The target was a TPR repeat-containing protein from Methanohalobium.

Target sequence: MSENKNLDELQKKVKSCIQSKEPVTCINQTIRFANENDIDGIDLLELSIQERVNNNYDIAYVYTLASVQFLDNGEKAQAYHNAALIETSTGDENKAEDHYRIALELSPEYIRAHYNYAGLLDKLGRTDEAEKHYKKAKSLEANI

Starting minibinder sequence: MRRRPRTAAARIIRRLEGEELENARAALRWLRREAEKTGDYSELEEAEAAFEELYEEYLERRR

In silico complex, binder last:
Amino acid sequence: MSENKNLDELQKKVKSCIQSKEPVTCINQTIRFANENDIDGIDLLELSIQERVNNNYDIAYVYTLASVQFLDNGEKAQAYHNAALIETSTGDENKAEDHYRIALELSPEYIRAHYNYAGLLDKLGRTDEAEKHYKKAKSLEANI
Amino acid sequence: MRRRPRTAAARIIRRLEGEELENARAALRWLRREAEKTGDYSELEEAEAAFEELYEEYLERRR
């Protein structure tokens, strides 16, 4: 299998874009580049996760929102969960909650999304709601 | 004495990545409250061990 040098070019383009353009512009450019170069949604999501783990939240956000265009519902749940983690880290807790809810609507048995949403709720002082999601995550894990 | 992750909480924590440390800490606070209600600290102890593994992996990745 050949390396995908188009991913390397995309990474350069996104880094340049985010320094000077609005996130929505960079998301749209990423979608166009992926369409033109056969980059799939899983590739974009993996790039997003790598950037998130490296604390490059603005770049990670571009990749995860672009990836949604190319993903099925189960995969979209992963992208929205990833978006919620990014939004929590950048202090946009309202968007984070919205994206956790979308992820759980798409995948109601998504253990890690329940767990991390509980973490957000606890951070916000909504401890009874957090407990519900902690218990759900534990119940789901125990049934594996 | 060996510790092995038997509990759901410990297994979930071991799958967390990076900045999710704060979520692991929040879960430990919740597990402590549950243990205080029941008197059973075994789940909390396993989760604490899982957290130590996560924290060590986080430190290694930053180096």
């Amino acid at each position: 299998m050949s390396e995908n040098k188009n991913l390397d070019e995309l990474q350069k383009k996104v880094k340049s874009c985010i320094q000077s353009k609005e996130p929505v512009t960079c998301i749209n450019q990423t979608i166009r580049f992926a369409n033109e170069n056969d980059i799939d949604g899983i590739d974009l999501l993996e790039l997003s996760i790598q950037e998130r783990v490296n604390n490059n939240y603005d770049i990670a956000y571009v990749y995860t929102l672009a990836s949604v265009q190319f993903l099925d519902n189960g995969e979209k749940a992963q992208a929205y969960h990833n978006a919620a983690l990014i939004e929590t880290s950048t202090g946009d807790e309202n968007k984070a909650e919205d994206h956790y809810r979308i992820a759980l609507e798409l995948s109601p048995e998504y253990i890690r999304a329940h767990y991390n949403y509980a973490g957000l709720l606890d951070k916000l002082g909504r401890t009874d709601e957090a407990e519900k999601h902690y218990k759900k995550a534990k119940s789901l894990e125990a049934n594996i | 004495m060996r510790r092995r992750p038997r509990t759901a909480a410990a297994r979930i924590i071991r799958r967390l990545e990076g900045e999710e440390l704060e979520n692991a800490r929040a879960a430990l606070r919740w597990l402590r409250r549950e243990a205080e209600k029941t008197g059973d600290y075994s789940e909390l102890e396993e989760a604490e061990a899982a957290f130590e593994e996560l924290y060590e992996e986080y430190l290694e990745r930053r180096r």

However plausible they seem, all structures and binding effects described here were computed rather than measured.

The first design changed E to L at position 20, in the binder's second helix, and predicted affinity was much lower than at the start. E20 had formed a salt bridge with target R112, hydrogen-bonded to N116 and rested against L85. The mutant could not be placed reliably, but leucine can make neither polar interaction, which probably mattered.

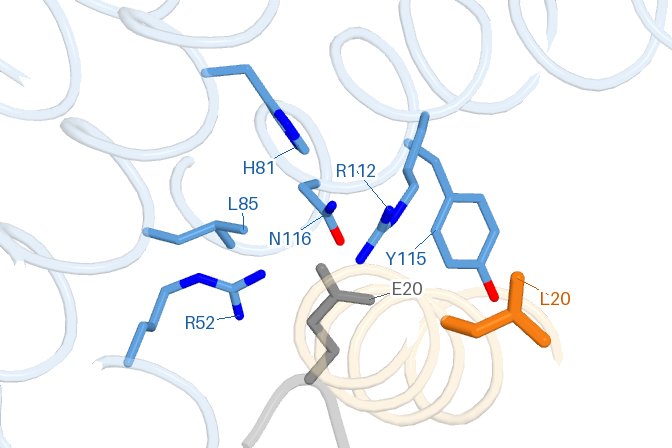
E to L at binder position 20, with the old side chain gray, the new one orange and target residues, including L85, R112 and N116, blue. Dashes in these pictures mark polar contacts in a single prediction; a bond that most other predictions lack is treated as absent in the text.

With E to K at position 20, the design scored far below the incumbent, still the starting sequence. Its binding mode was uncertain. Lysine might be repelled by target R112, but since neutral leucine also fared badly, loss of the carboxylate was the simpler explanation for both.

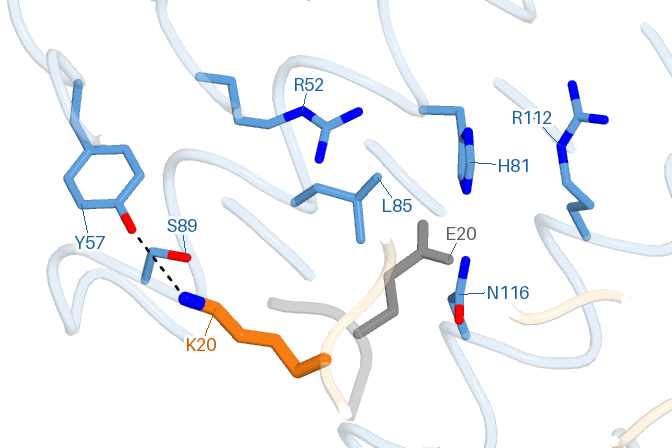
E to K at position 20, shown with target R52, L85, R112 and N116.

Mutating I to R at position 12, in the first helix, was predicted to impair binding severely. I12 had nestled among target I111, Y115, A137 and E141. No dependable arrangement emerged for the mutant; a long, charged side chain presumably suited this largely nonpolar patch poorly.

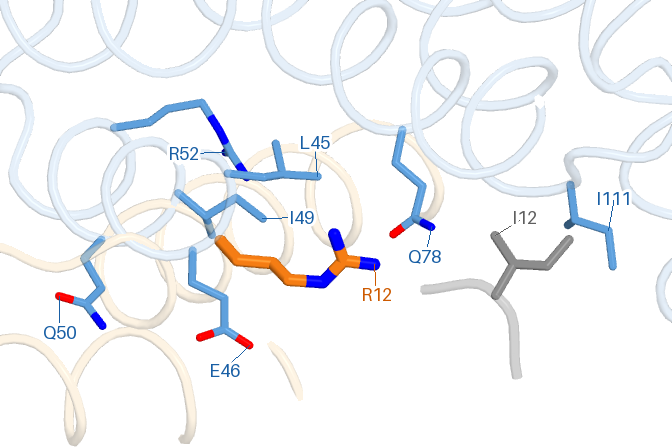
I to R at position 12, with target residues including E46, I49 and I111.

A design combining A to P at position 8 with E to L at position 17 scored below the incumbent. A8, in the first helix, had touched target K138 and E141, while E17, in the following loop, had paired with target R112. Losing that salt bridge may have contributed, but the new contacts were unresolved and neither mutation was tested alone in this background.

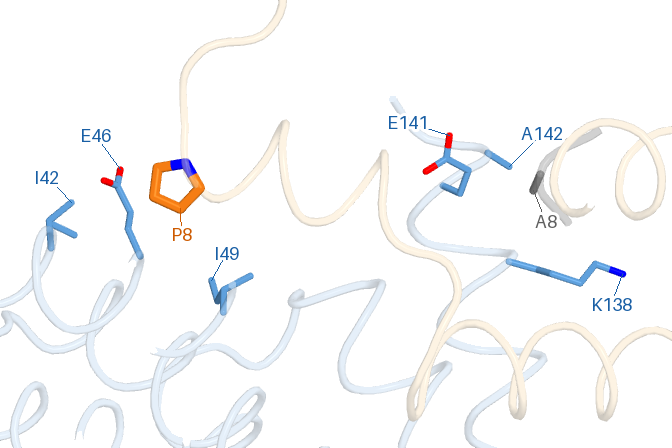
A to P at position 8, with target residues including K138, E141 and A142.

Changing A to M at position 24, in the second helix, was expected to hurt. Alanine had only grazed target Y115. The methionine complex was too uncertain to interpret, although there may have been too little room for a longer side chain beside the ring.

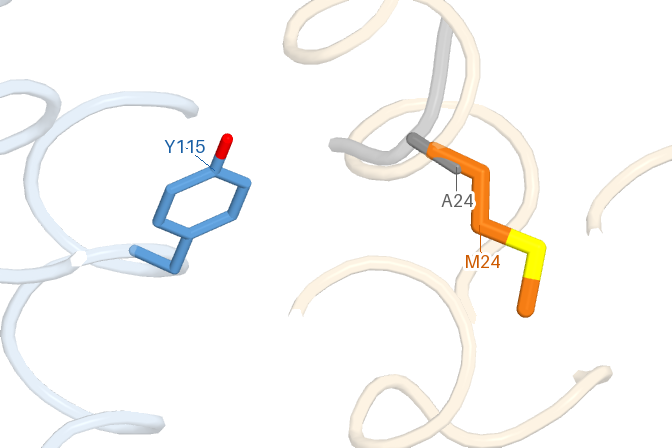
A to M at position 24, shown with target Y115.

Predicted affinity was far lower when E to K at position 20 came with A to K at position 26. In the second helix, A26 had lain against target D122, a conceivable partner for lysine. No trustworthy structure supported such a pairing, and the large penalty already seen for K20 alone obscured any effect of K26.

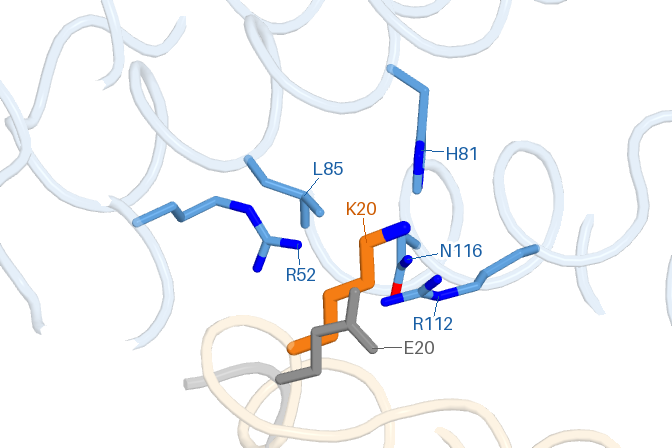
E to K at position 20, with target R52, H81, L85, R112 and N116.

Together, R to Y at position 11 and E to K at position 17 were predicted to impair binding. R11, in the first helix, had engaged target E141 through packing, a salt bridge and a hydrogen bond to its backbone. Tyrosine removed that positive charge, while lysine reversed the charge that had paired with target R112. Either could have been responsible, and the binder's placement remained unclear.

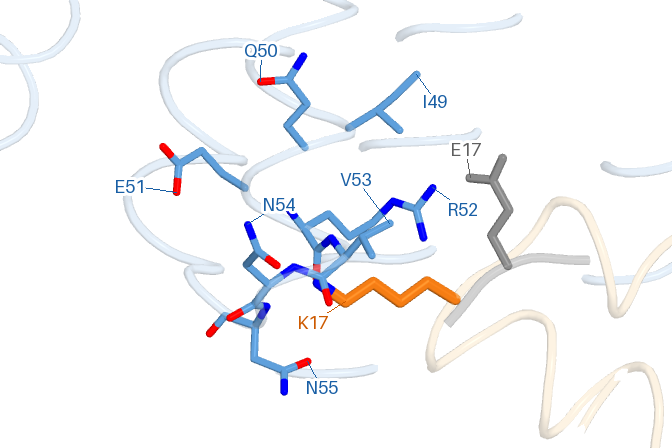
E to K at position 17, with target residues including E51, R52 and V53.

The modelled interface deteriorated sharply with N to D at position 23 and W to K at position 30, both in the second helix. N23 had hydrogen-bonded to target N116, and W30 had spread across target E131, Y134, K135 and K138. Aspartate lacks the amide's hydrogen-bond donor and lysine lacks the broad ring, but without single mutants or a reliable structure their effects could not be separated.

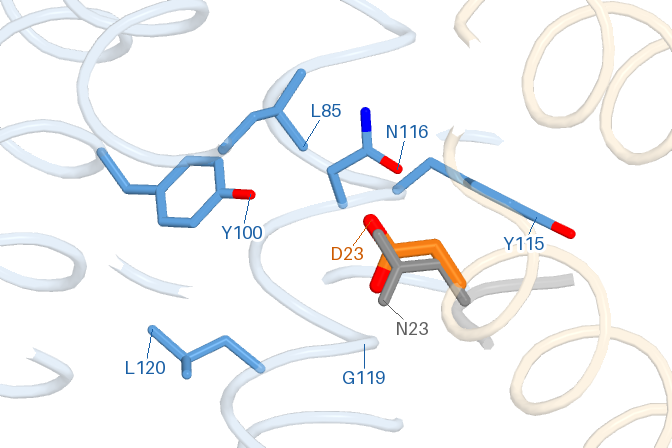
N to D at position 23, with target residues including Y115, N116 and G119.

Shortening E to D at position 19, early in the second helix, was predicted to improve binding. Glutamate had leaned on target R52 and formed a salt bridge with it; aspartate kept the bridge and packed against target V53 instead. The shorter acid may have held the same charge pair with less flexibility to give up. This design became the incumbent.

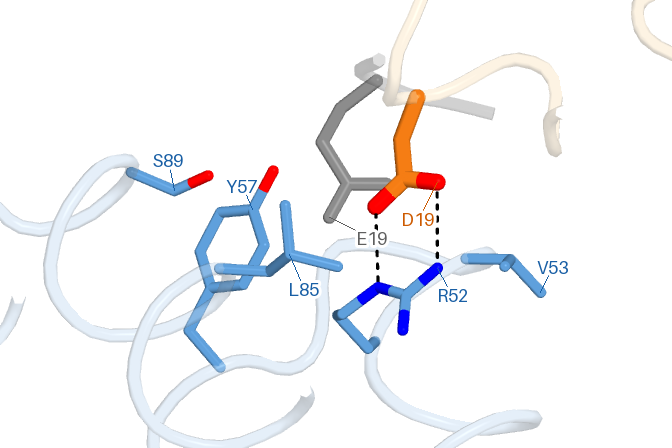
E to D at position 19, with target residues including R52, V53 and Y57.

With D19 carried forward, L to Q at position 16 plus E to Q at position 43 scored far below the incumbent. Loop residue 16 traded packing against target Y115 for a hydrogen bond to N116. In the third helix, residue 43 lost its salt bridge to target K138 and scarcely reached it. Other contacts shifted, with binder I12 leaving target I111 and meeting K138. The new hydrogen bond apparently could not offset the losses, though neither mutation could be singled out.

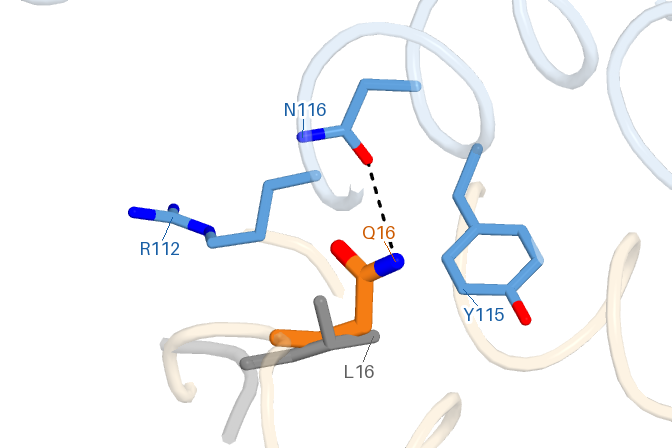
L to Q at position 16, shown with target R112, Y115 and N116.

For A to S at position 8 with A to G at position 26, predicted affinity was much higher, and both joined D19 in the incumbent. S8 stayed against target E141, gave up K138 and gained a hydrogen bond to the backbone of A142. G26 only brushed target D122 and Y134, but its helix gained contacts: binder A24 met target Y115, the N23 backbone hydrogen-bonded to target Y134, and R33 paired with target E131. The added hydroxyl, a closer seating of the helix, or both could have explained the gain.

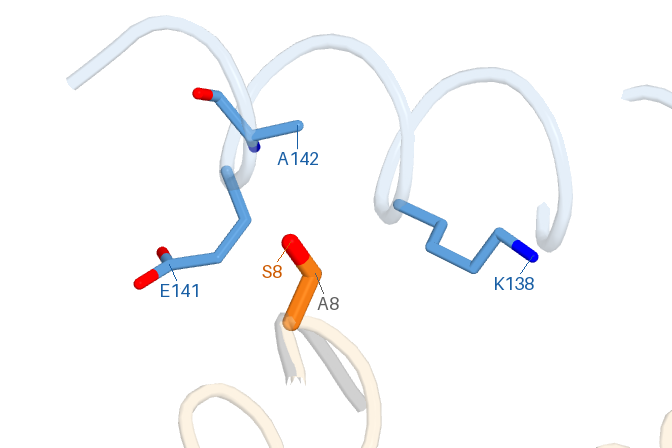
A to S at position 8, shown with target K138, E141 and A142.

Introducing R to Y at position 29 and R to Y at position 62 was expected to hurt considerably. R29, in the second helix, had formed a salt bridge with target D122, whereas R62, in the third, had hardly reached target N55. The lost charge pair was the likelier cause, but it was not isolated and the mutant's orientation was doubtful.

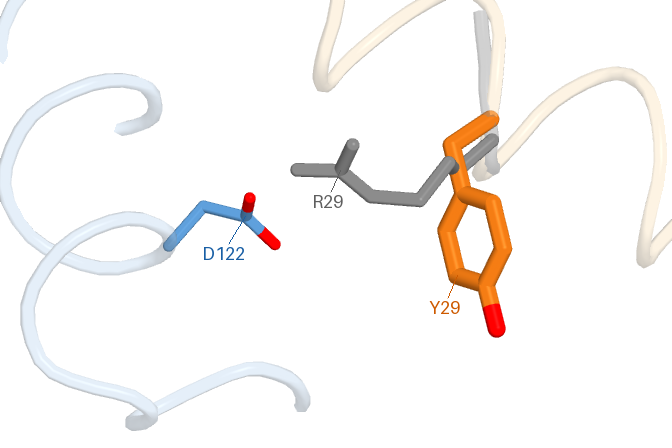
R to Y at position 29, shown with target D122.

The design carrying E to D at position 43 scored far below the incumbent. Aspartate retained the salt bridge to target K138 but lost glutamate's packing against it. Reach therefore seemed to matter as well as charge, although so small a change in contacts hardly explained so large a drop.

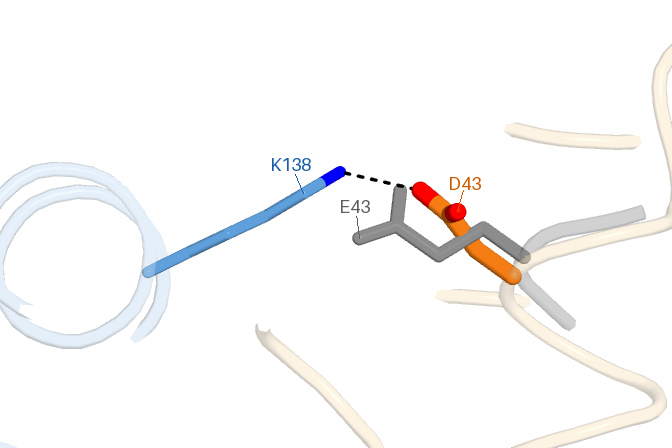
E to D at position 43, shown with target K138.

Predicted affinity was about unchanged by S to P at position 8 with A to G at position 27, so the incumbent stayed. Proline replaced serine's hydrogen bond with packing across target K138, E141 and A142. G27, in the second helix, kept the backbone hydrogen bond to target Y134 but lost alanine's packing against Y115 and Y134, while binder N23 no longer packed against target N116 and G119. These changes either balanced or mattered little.

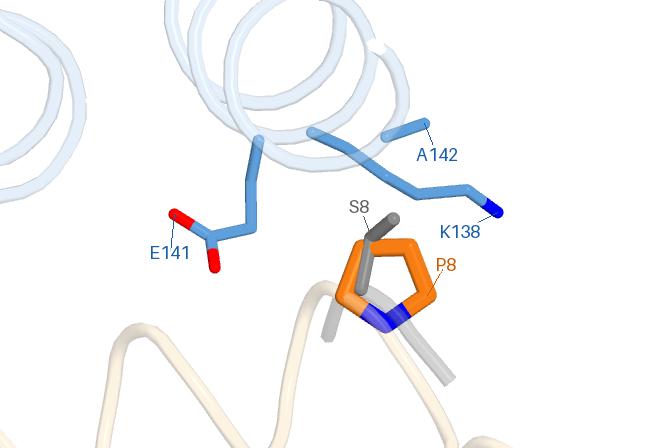
S to P at position 8, shown with target K138, E141 and A142.

On changing R to Q at position 15, in the first helix, the modelled interface deteriorated greatly. The salt bridge to target E141 vanished, and glutamine merely skimmed target R112. Binder S8 switched its hydrogen bond from target A142 to E141, and binder N23 lost its bond to target Y134. New hydrogen bonds to target R52 and Y57 did not appear to compensate, suggesting that R15 had helped position the binder.

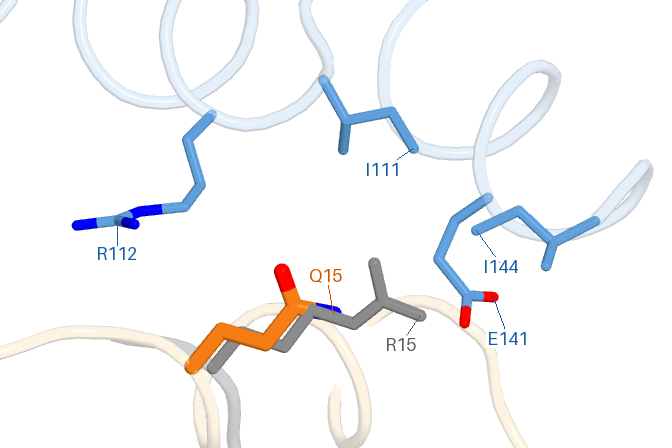
R to Q at position 15, shown with target I111, R112, E141 and I144.

Alone, S to P at position 8 scored about level with the incumbent and was not adopted. Proline lay against target E141 and A142 without serine's hydrogen bond, so that bond appeared replaceable by packing. The result also implied that glycine at binder position 27 had been roughly neutral.

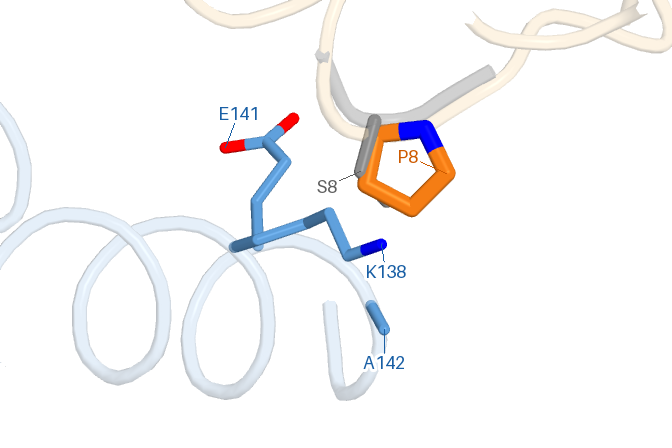
S to P at position 8, with target K138, E141 and A142 drawn.

The best design overall carried A to S at position 8, E to D at position 19 and A to G at position 26. Its interface was modelled with confidence, and its predicted affinity was far higher than at the start.

Final sequence: MRRRPRTSAARIIRRLEGDELENARGALRWLRREAEKTGDYSELEEAEAAFEELYEEYLERRR

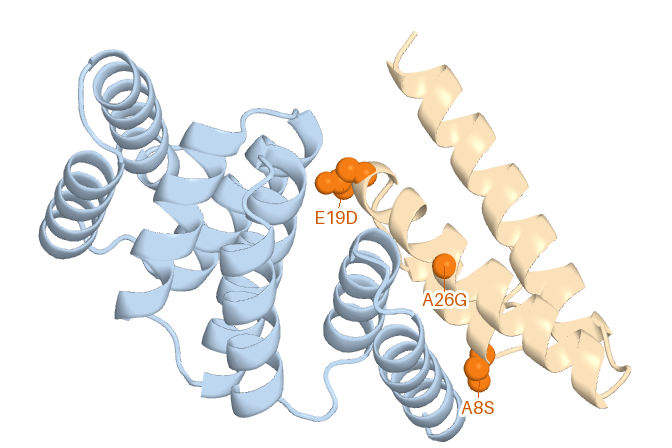
The whole final complex, with the target pale blue, the binder pale orange and the side chains changed from the start as orange spheres.

The predictions favored a binder that covered the target's surface around Y115 and Y134 with nonpolar side chains: I12, L16, small A24 and broad W30. The evidence was direct against arginine at position 12 and methionine at 24, whereas support for L16, W30 and the hydrogen-bonding amide of N23 came only from paired mutations. Serine at position 8 and glycine at 26 were favored together, with proline serving about as well at 8 and glycine apparently tolerated at 27.

Around that patch, the predictions favored complementary charges of suitable length: binder D19 facing target R52, E20 between target R52 and R112, R15 facing target E141, and E43 lying along target K138. Binder R11, R29 and R33 paired with target E141, D122 and E131 respectively, though none was tested alone. Among the charged positions, the clearest mutations to avoid were removing the acid at 20, neutralizing 15 and shortening 43, each expected to hurt binding greatly.